Q: What chemical problem does this site on the bacterial ribonuclease P protein component pose?

A: It mixes exposed strands and nonpolar side chains with arginines and lysines. A binder has to cover the greasy parts without leaving charges or backbone groups buried and unpaired. Every structure and effect described here comes from a prediction of the interface, not from measurement.

Q: The target sequence is: MNKKHRLSRSADFERAYRQGKSIAGRYAVLYYFNKSGEVGECGPRLGVSVSRKVGGAVVRNRVKRILKEVFRARQERLAPDYDYVIIARTGLAEYIDKNRFEDVSGMVEDLFRRADLIQEAD

The starting minibinder, two helices joined by an acidic loop, is: SNEEIERLLEILERAAEPIQSIIDRYLGIGEGDDEDEEEIDLSDDMFEELHEEKNYLQDLIRALEKIRNAQ

Structure prediction before any mutation:
Amino acid sequence: MNKKHRLSRSADFERAYRQGKSIAGRYAVLYYFNKSGEVGECGPRLGVSVSRKVGGAVVRNRVKRILKEVFRARQERLAPDYDYVIIARTGLAEYIDKNRFEDVSGMVEDLFRRADLIQEAD
Amino acid sequence: SNEEIERLLEILERAAEPIQSIIDRYLGIGEGDDEDEEEIDLSDDMFEELHEEKNYLQDLIRALEKIRNAQ
């Protein structure tokens, strides 16, 4: 994922958790924070959080990679002035293993759609 | 008045804090504690109810902040 769309600083994660809004789904929670008016904004950014409860390091890295790929495929259609954090819930790794990428992508897109973050093309 | 709004904000923020703490532990975020071996007895349904309550309290807080900032 392009570094300009990667949320990496812990303070930015904490800001999304404490000041943002959130939508909970069966396998993931989406936090989103409106950063309109910040100098040097770079469009939508994504952070991914996968706790140790989800699995070992190999499992967690796989989940992170898939979620980043889902975001990359959609980022130009997302509301641009937000920082996004996707948090994996227990069961997401198994869901990823048992389903196609399109199913996982649709599950994540539902979170963005429920939060009214999808921008429709003209 | 702004003083009344600040008091209400303090009350609401204090009400939301323990709910947010439970949500953080359930999701594994915002915690520095890596030694919690206790079994967490929070079902997915209970989490979803608490998450909805947290969102409700946060919506009230945001509404009051808008009123305060408009004065």

With this as the parent, what do the binder mutations E48P and K54V do?

A: The design ranks lower and is dropped. In the second helix, E48 loses its salt bridge to target R89, and K54 its hydrogen bond to target S22. Proline may also strain the helix, but the two mutations cannot be judged separately.

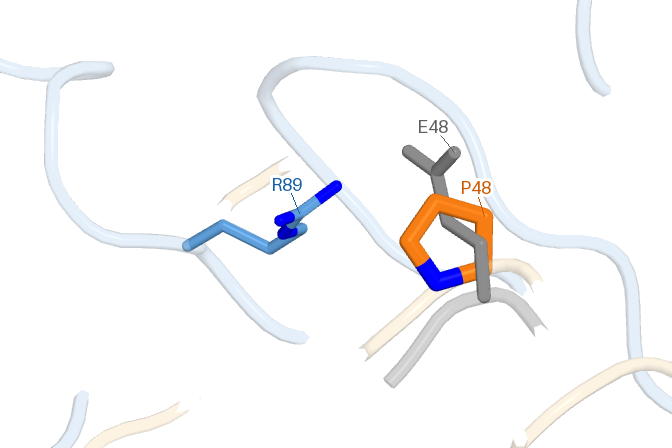
E48P beside target R89, with the old side chain gray, the new one orange and target residues blue. Only one of the repeated predictions is pictured each time, with dashes for its possible hydrogen bonds; the description keeps to bonds found in a majority of the models.

Q: What about Q20L, L27V and N55H?

A: They are computed to be strongly unfavorable, and no reliable pose emerges. In the parent, Q20 only grazes the target, L27 at the end of the first helix rests on target V29 and I87, and N55 hydrogen bonds to target S22. Valine may be too short for that nonpolar patch, though any of the mutations could contribute.

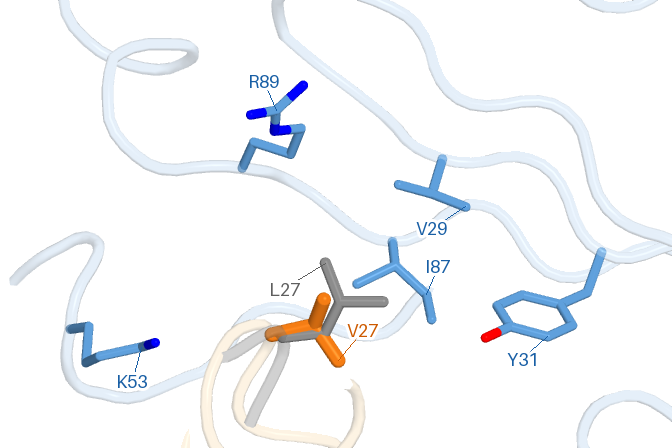
L27V laid onto the parent's pose, with target V29, Y31, K53, I87 and R89.

Q: How do D44N and F47H fare?

A: This design ranks higher and becomes the parent. In the second helix, N44 trades a salt bridge with target R89 for a hydrogen bond, while H47 only brushes target A24, V29 and R89, where phenylalanine packed. E48 also loses its salt bridge. Meanwhile, binder Q20 settles against target Y17 and Y31 and hydrogen bonds to the latter, so the gain may come from a shift in seating.

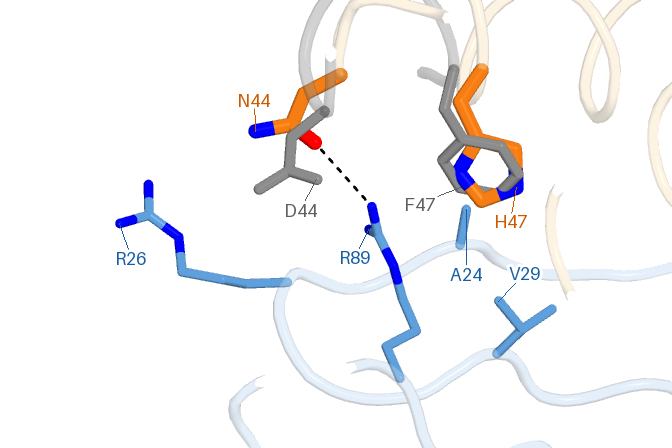
F47H and D44N with target A24, R26, V29 and R89.

Q: And I29L with E48T?

A: The pair ranks far lower, without a dependable pose. The parent's loop residue I29 lies against target Y17 and I87, whereas E48 now hardly reaches the target. Leucine's different branching may fit poorly, or threonine may weaken the second helix.

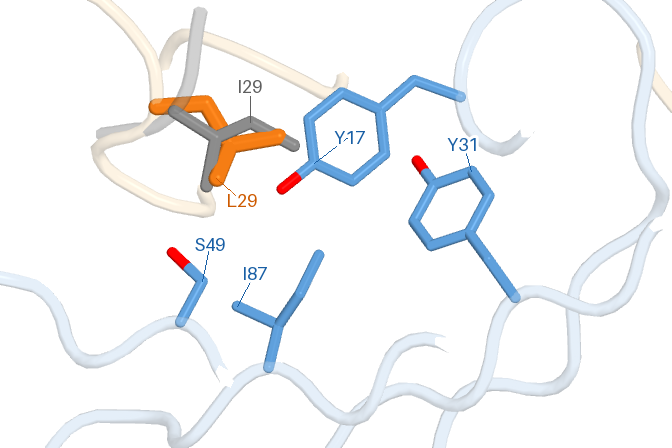
I29L with target Y17, Y31, S49 and I87.

Q: What follows from D34N and Q58V?

A: They are computed to be favorable and are carried forward. N34, in the loop, gives up only a glancing contact with target R52. In the second helix, Q58 touched target Q19 and hydrogen bonded to the backbone of target R18; V58 instead packs against target K21, as binder D59 now does. Lysine's long carbon chain is a plausible partner for valine, though neither mutation is isolated.

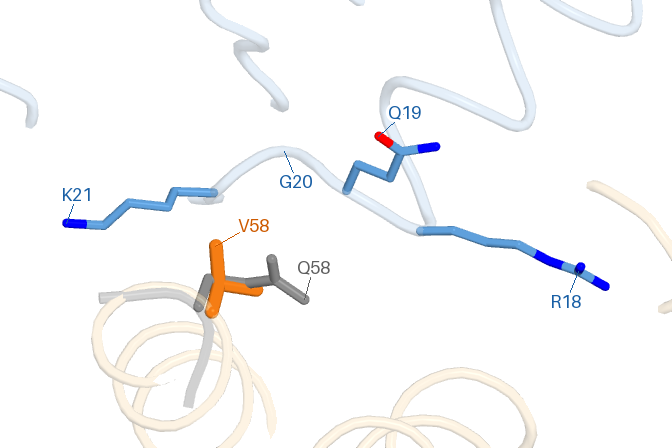
Q58V with target R18, Q19, G20 and K21.

Q: What happens with E17D and Y26H?

A: The design ranks much lower. In the first helix, D17 just reaches target R18. H26 keeps the backbone hydrogen bond to target K53 but lacks tyrosine's bond to target R89, and binder H51 loses contact with target Y31. Those losses may matter in this parent, which stays in place.

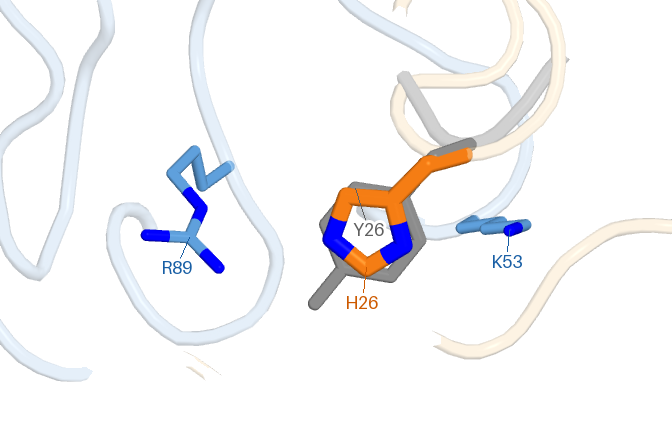
Y26H with target K53 and R89.

Q: What about E13Q, D24M and N44E?

A: Together they rank higher, giving a new parent. Position 13 has no lasting contact either way. In the first helix, D24 had no steady partner in the previous parent, whereas M24 packs against target Y17 and I87, a nonpolar surface that should suit methionine better than a carboxylate. E44 restores a salt bridge to target R89. Binder L27 and G28 also gain backbone hydrogen bonds with target S51 and R52, respectively. The credit belongs to the set.

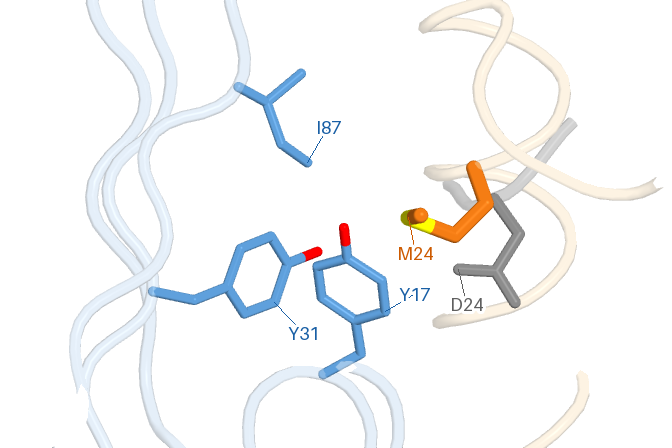
D24M with target Y17, Y31 and I87.

Q: How do Q20L, Y26H and M46E compare?

A: The ranking is about level, so the parent stays. L20 loses the hydrogen bond to target Y31 but packs against target Y17, R18 and Y31. Position 46, in the second helix, remains out of contact. H26 again lacks the bond to target R89, so that bond appears dispensable here, perhaps because E44 now pairs with the arginine.

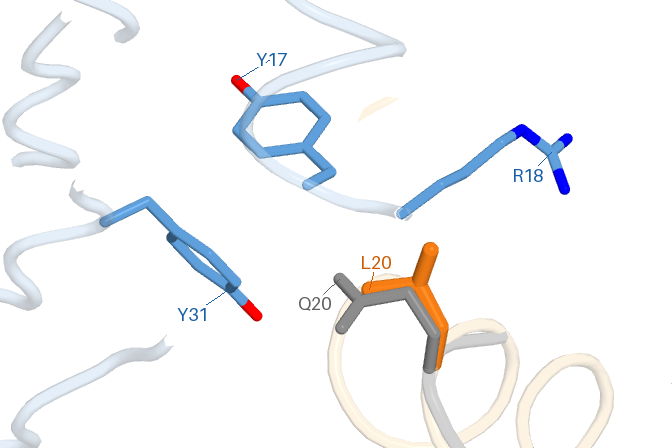
Q20L with target Y17, R18 and Y31.

Q: And Q20L with G32P?

A: This pairing is computed to be highly unfavorable, and its placement on the target is uncertain. L20 was just tolerated in other company, and the parent's G32 has no steady target contact. Proline might restrict the loop, but the contacts do not explain the drop.

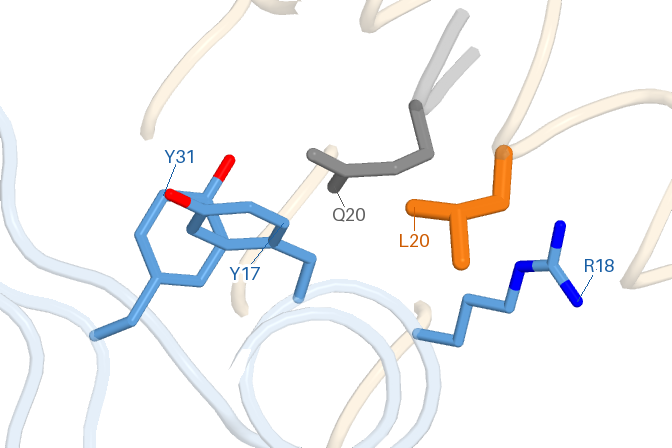
Q20L laid onto the parent's pose, with target Y17, R18 and Y31.

Q: What do E17D and G32P give?

A: They are computed to be roughly neutral and are not kept. D17 forms a salt bridge to target R18 that E17 lacked, while P32 stays clear of the target. Neither mutation, then, is harmful in every setting, and an added salt bridge need not help.

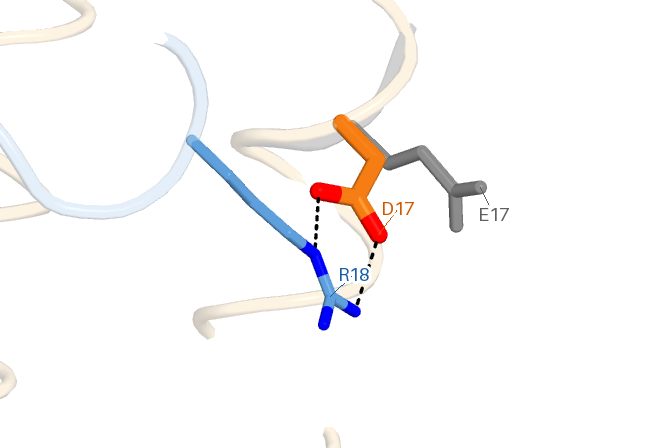
E17D with target R18.

Q: What about G32P and D41E?

A: The design ranks alongside the parent, which is retained. Both mutations are in the loop: P32 now leans on target R52, and position 41 has no steady partner before or after. The extra packing brings no evident gain.

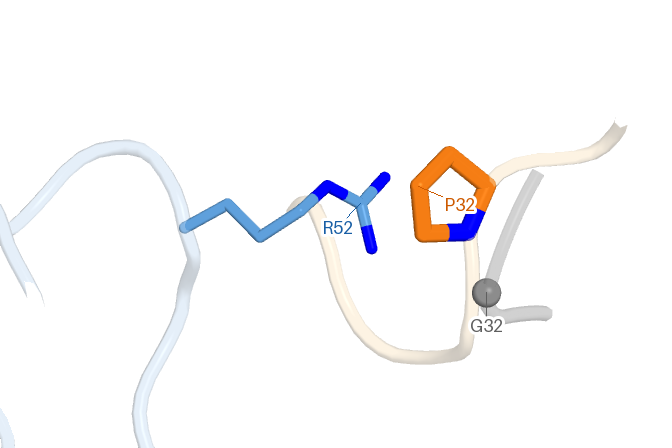
G32P with target R52.

Q: How do I40V and E44L do?

A: They rank far lower. V40, in the loop, loses a faint contact with target K53. L44 cannot form the salt bridge to target R89 and only skims it and target G25 and R26, while binder M24 slips off target I87. Aspartate, asparagine and glutamate at 44 all bond to R89, so a polar partner probably matters, although I40V may contribute.

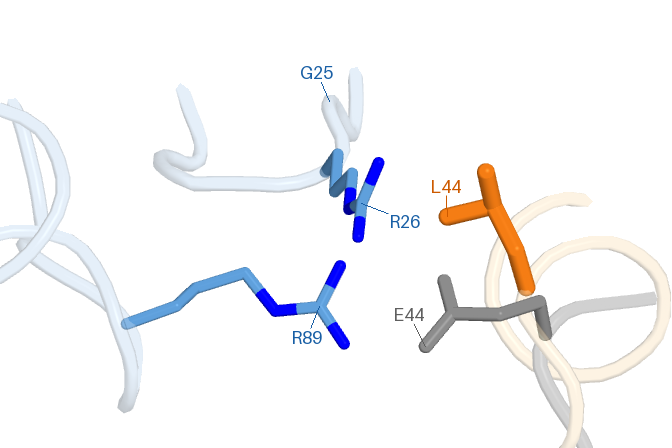
E44L with target G25, R26 and R89.

Q: And L27E with E39A?

A: These are computed to be unfavorable. E27 still touches target V29 and hydrogen bonds to target Y31, but loses leucine's packing on target I87 and R89 and its backbone bond to target S51. In the loop, A39 gives up a salt bridge with target K53, and G28 loses its backbone pairing with target R52. A charge on the nonpolar patch and a loosened loop are both plausible costs.

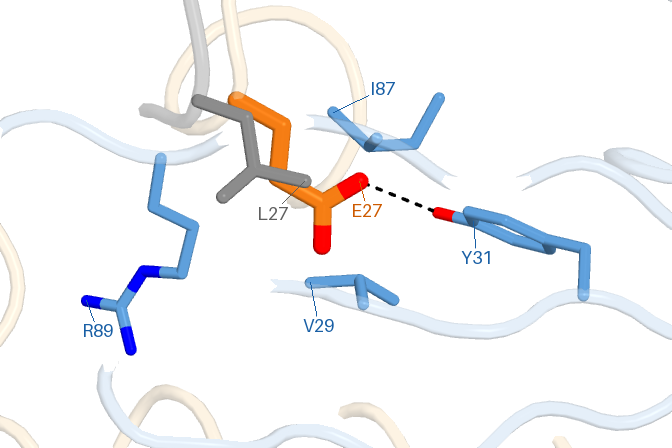
L27E with target V29, Y31, I87 and R89.

Q: What comes of I29V and D33A?

A: The ranking barely moves, and the parent stands. The smaller V29 keeps target S51 and I87 but no longer packs against target S49 and V50. A33, also in the loop, just grazes target R52. Valine shares isoleucine's branching near the backbone, which may preserve the fit.

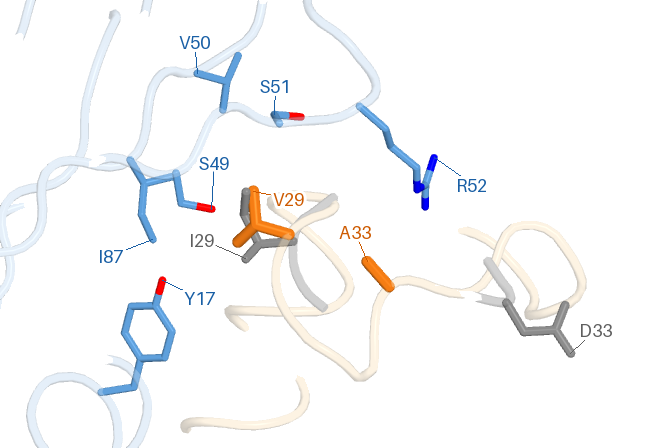
I29V and D33A with target Y17, S49, V50, S51, R52 and I87.

Q: What about E17D with Q20L?

A: This is computed to be about neutral and is not adopted. D17 again pairs with target R18, and L20 lies against target Y17, R18 and Y31. Packing may make up for glutamine's lost hydrogen bond.

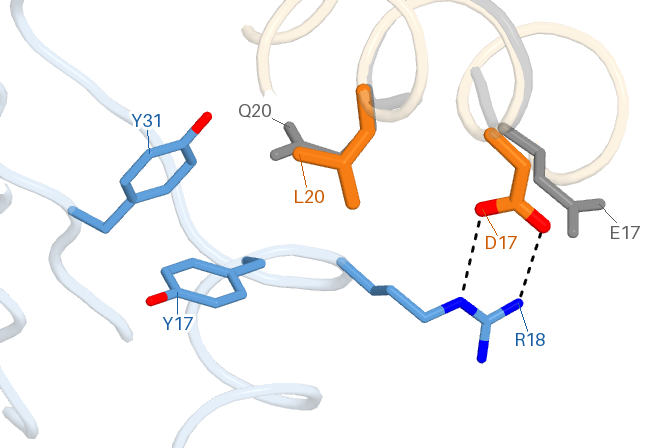
Q20L and E17D with target Y17, R18 and Y31.

Q: How do G32P and K54H fare?

A: They rank about even with the parent and are set aside. P32 brushes target R52. H54 exchanges lysine's hydrogen bond to the backbone of target Y17 for packing on target R18, and binder Q20 picks up a bond to that backbone, possibly compensating.

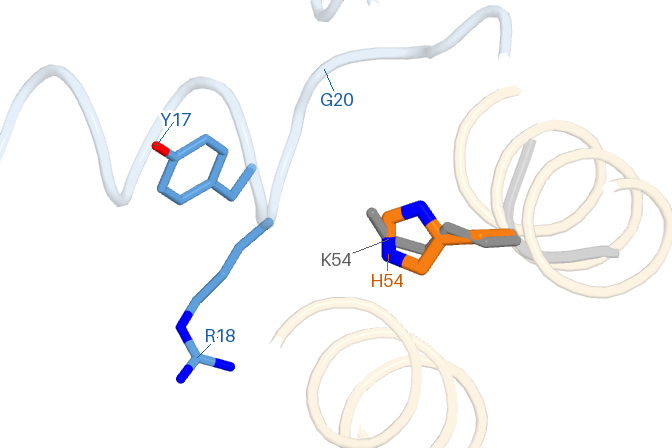
K54H with target Y17, R18 and G20.

Q: And I23V with N34R?

A: The ranking is essentially unchanged, as is the parent. Position 23, in the first helix, only skims target Y31 with either side chain, and R34 hardly meets target R52. Both seem peripheral to the interface.

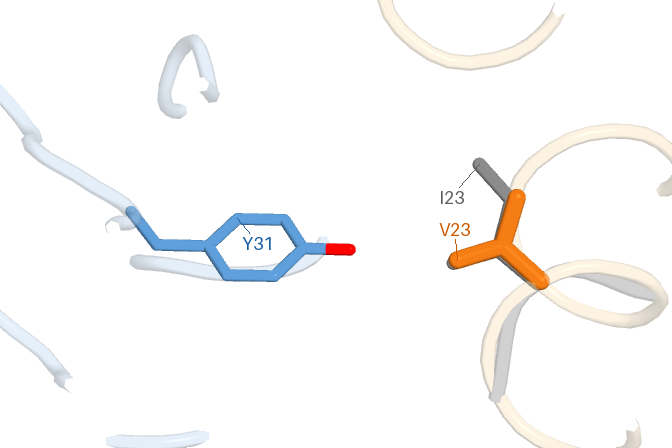
I23V with target Y31.

Q: What do I29V and R62N do?

A: They are computed to make little difference and are not kept. V29 again holds target S51 and I87. In the second helix, N62 loses arginine's hydrogen bonds to target Q19, which therefore seem to add little.

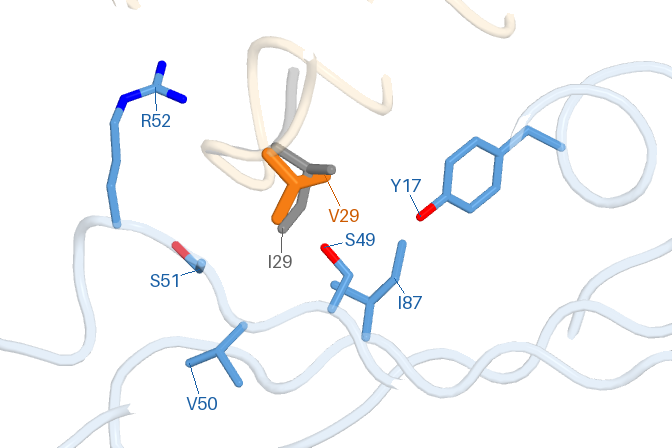
I29V with target Y17, S49, V50, S51, R52 and I87.

Q: Which design is best overall?

A: The one carrying E13Q, D24M, D34N, D44E (by way of asparagine), F47H and Q58V. It ranks far higher than the start, with a confidently predicted interface, though whether it really binds is unknown.

Its sequence is: SNEEIERLLEILQRAAEPIQSIIMRYLGIGEGDNEDEEEIDLSEDMHEELHEEKNYLVDLIRALEKIRNAQ

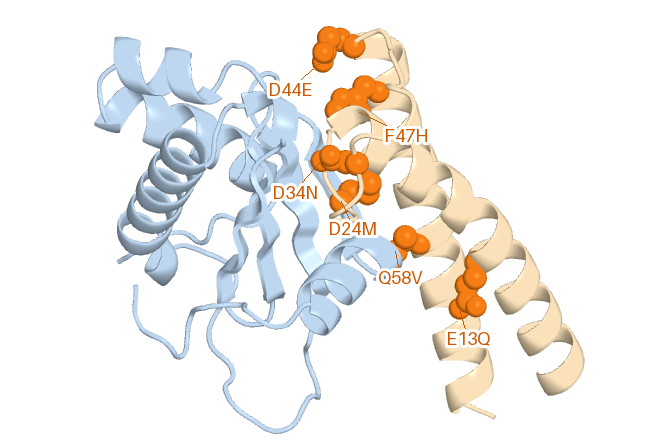
The final complex, with the target pale blue, the binder pale orange and side chains that differ from the start as orange spheres.

Q: What does this target want from a binder?

A: The predictions favor a nonpolar center around target I87: methionine at binder position 24, leucine at 27, and isoleucine or valine at 29. Beside it, glutamine or leucine at 20 covers target Y17 and Y31, and the binder backbone at 26 to 28 hydrogen bonds with target S51 to K53.

Around that center, the best design sets acids against basic residues, with E44 at target R89, E39 at target K53 and D59 at target K21. V58 also packs on that lysine, while H51 and N55 hydrogen bond to target S22. Since mutations come in groups, each individual preference is an inference.

The predictions argue against a nonpolar residue at 44, a shorter or charged one at 27, leucine at 29, and proline or threonine at 48, each seen only in lower-ranking combinations. Extra contacts with target R18 or R52 bring no clear computed gain. Combinations also need checking in their own right: Q20L and G32P are each tolerated with other partners, yet rank far lower together.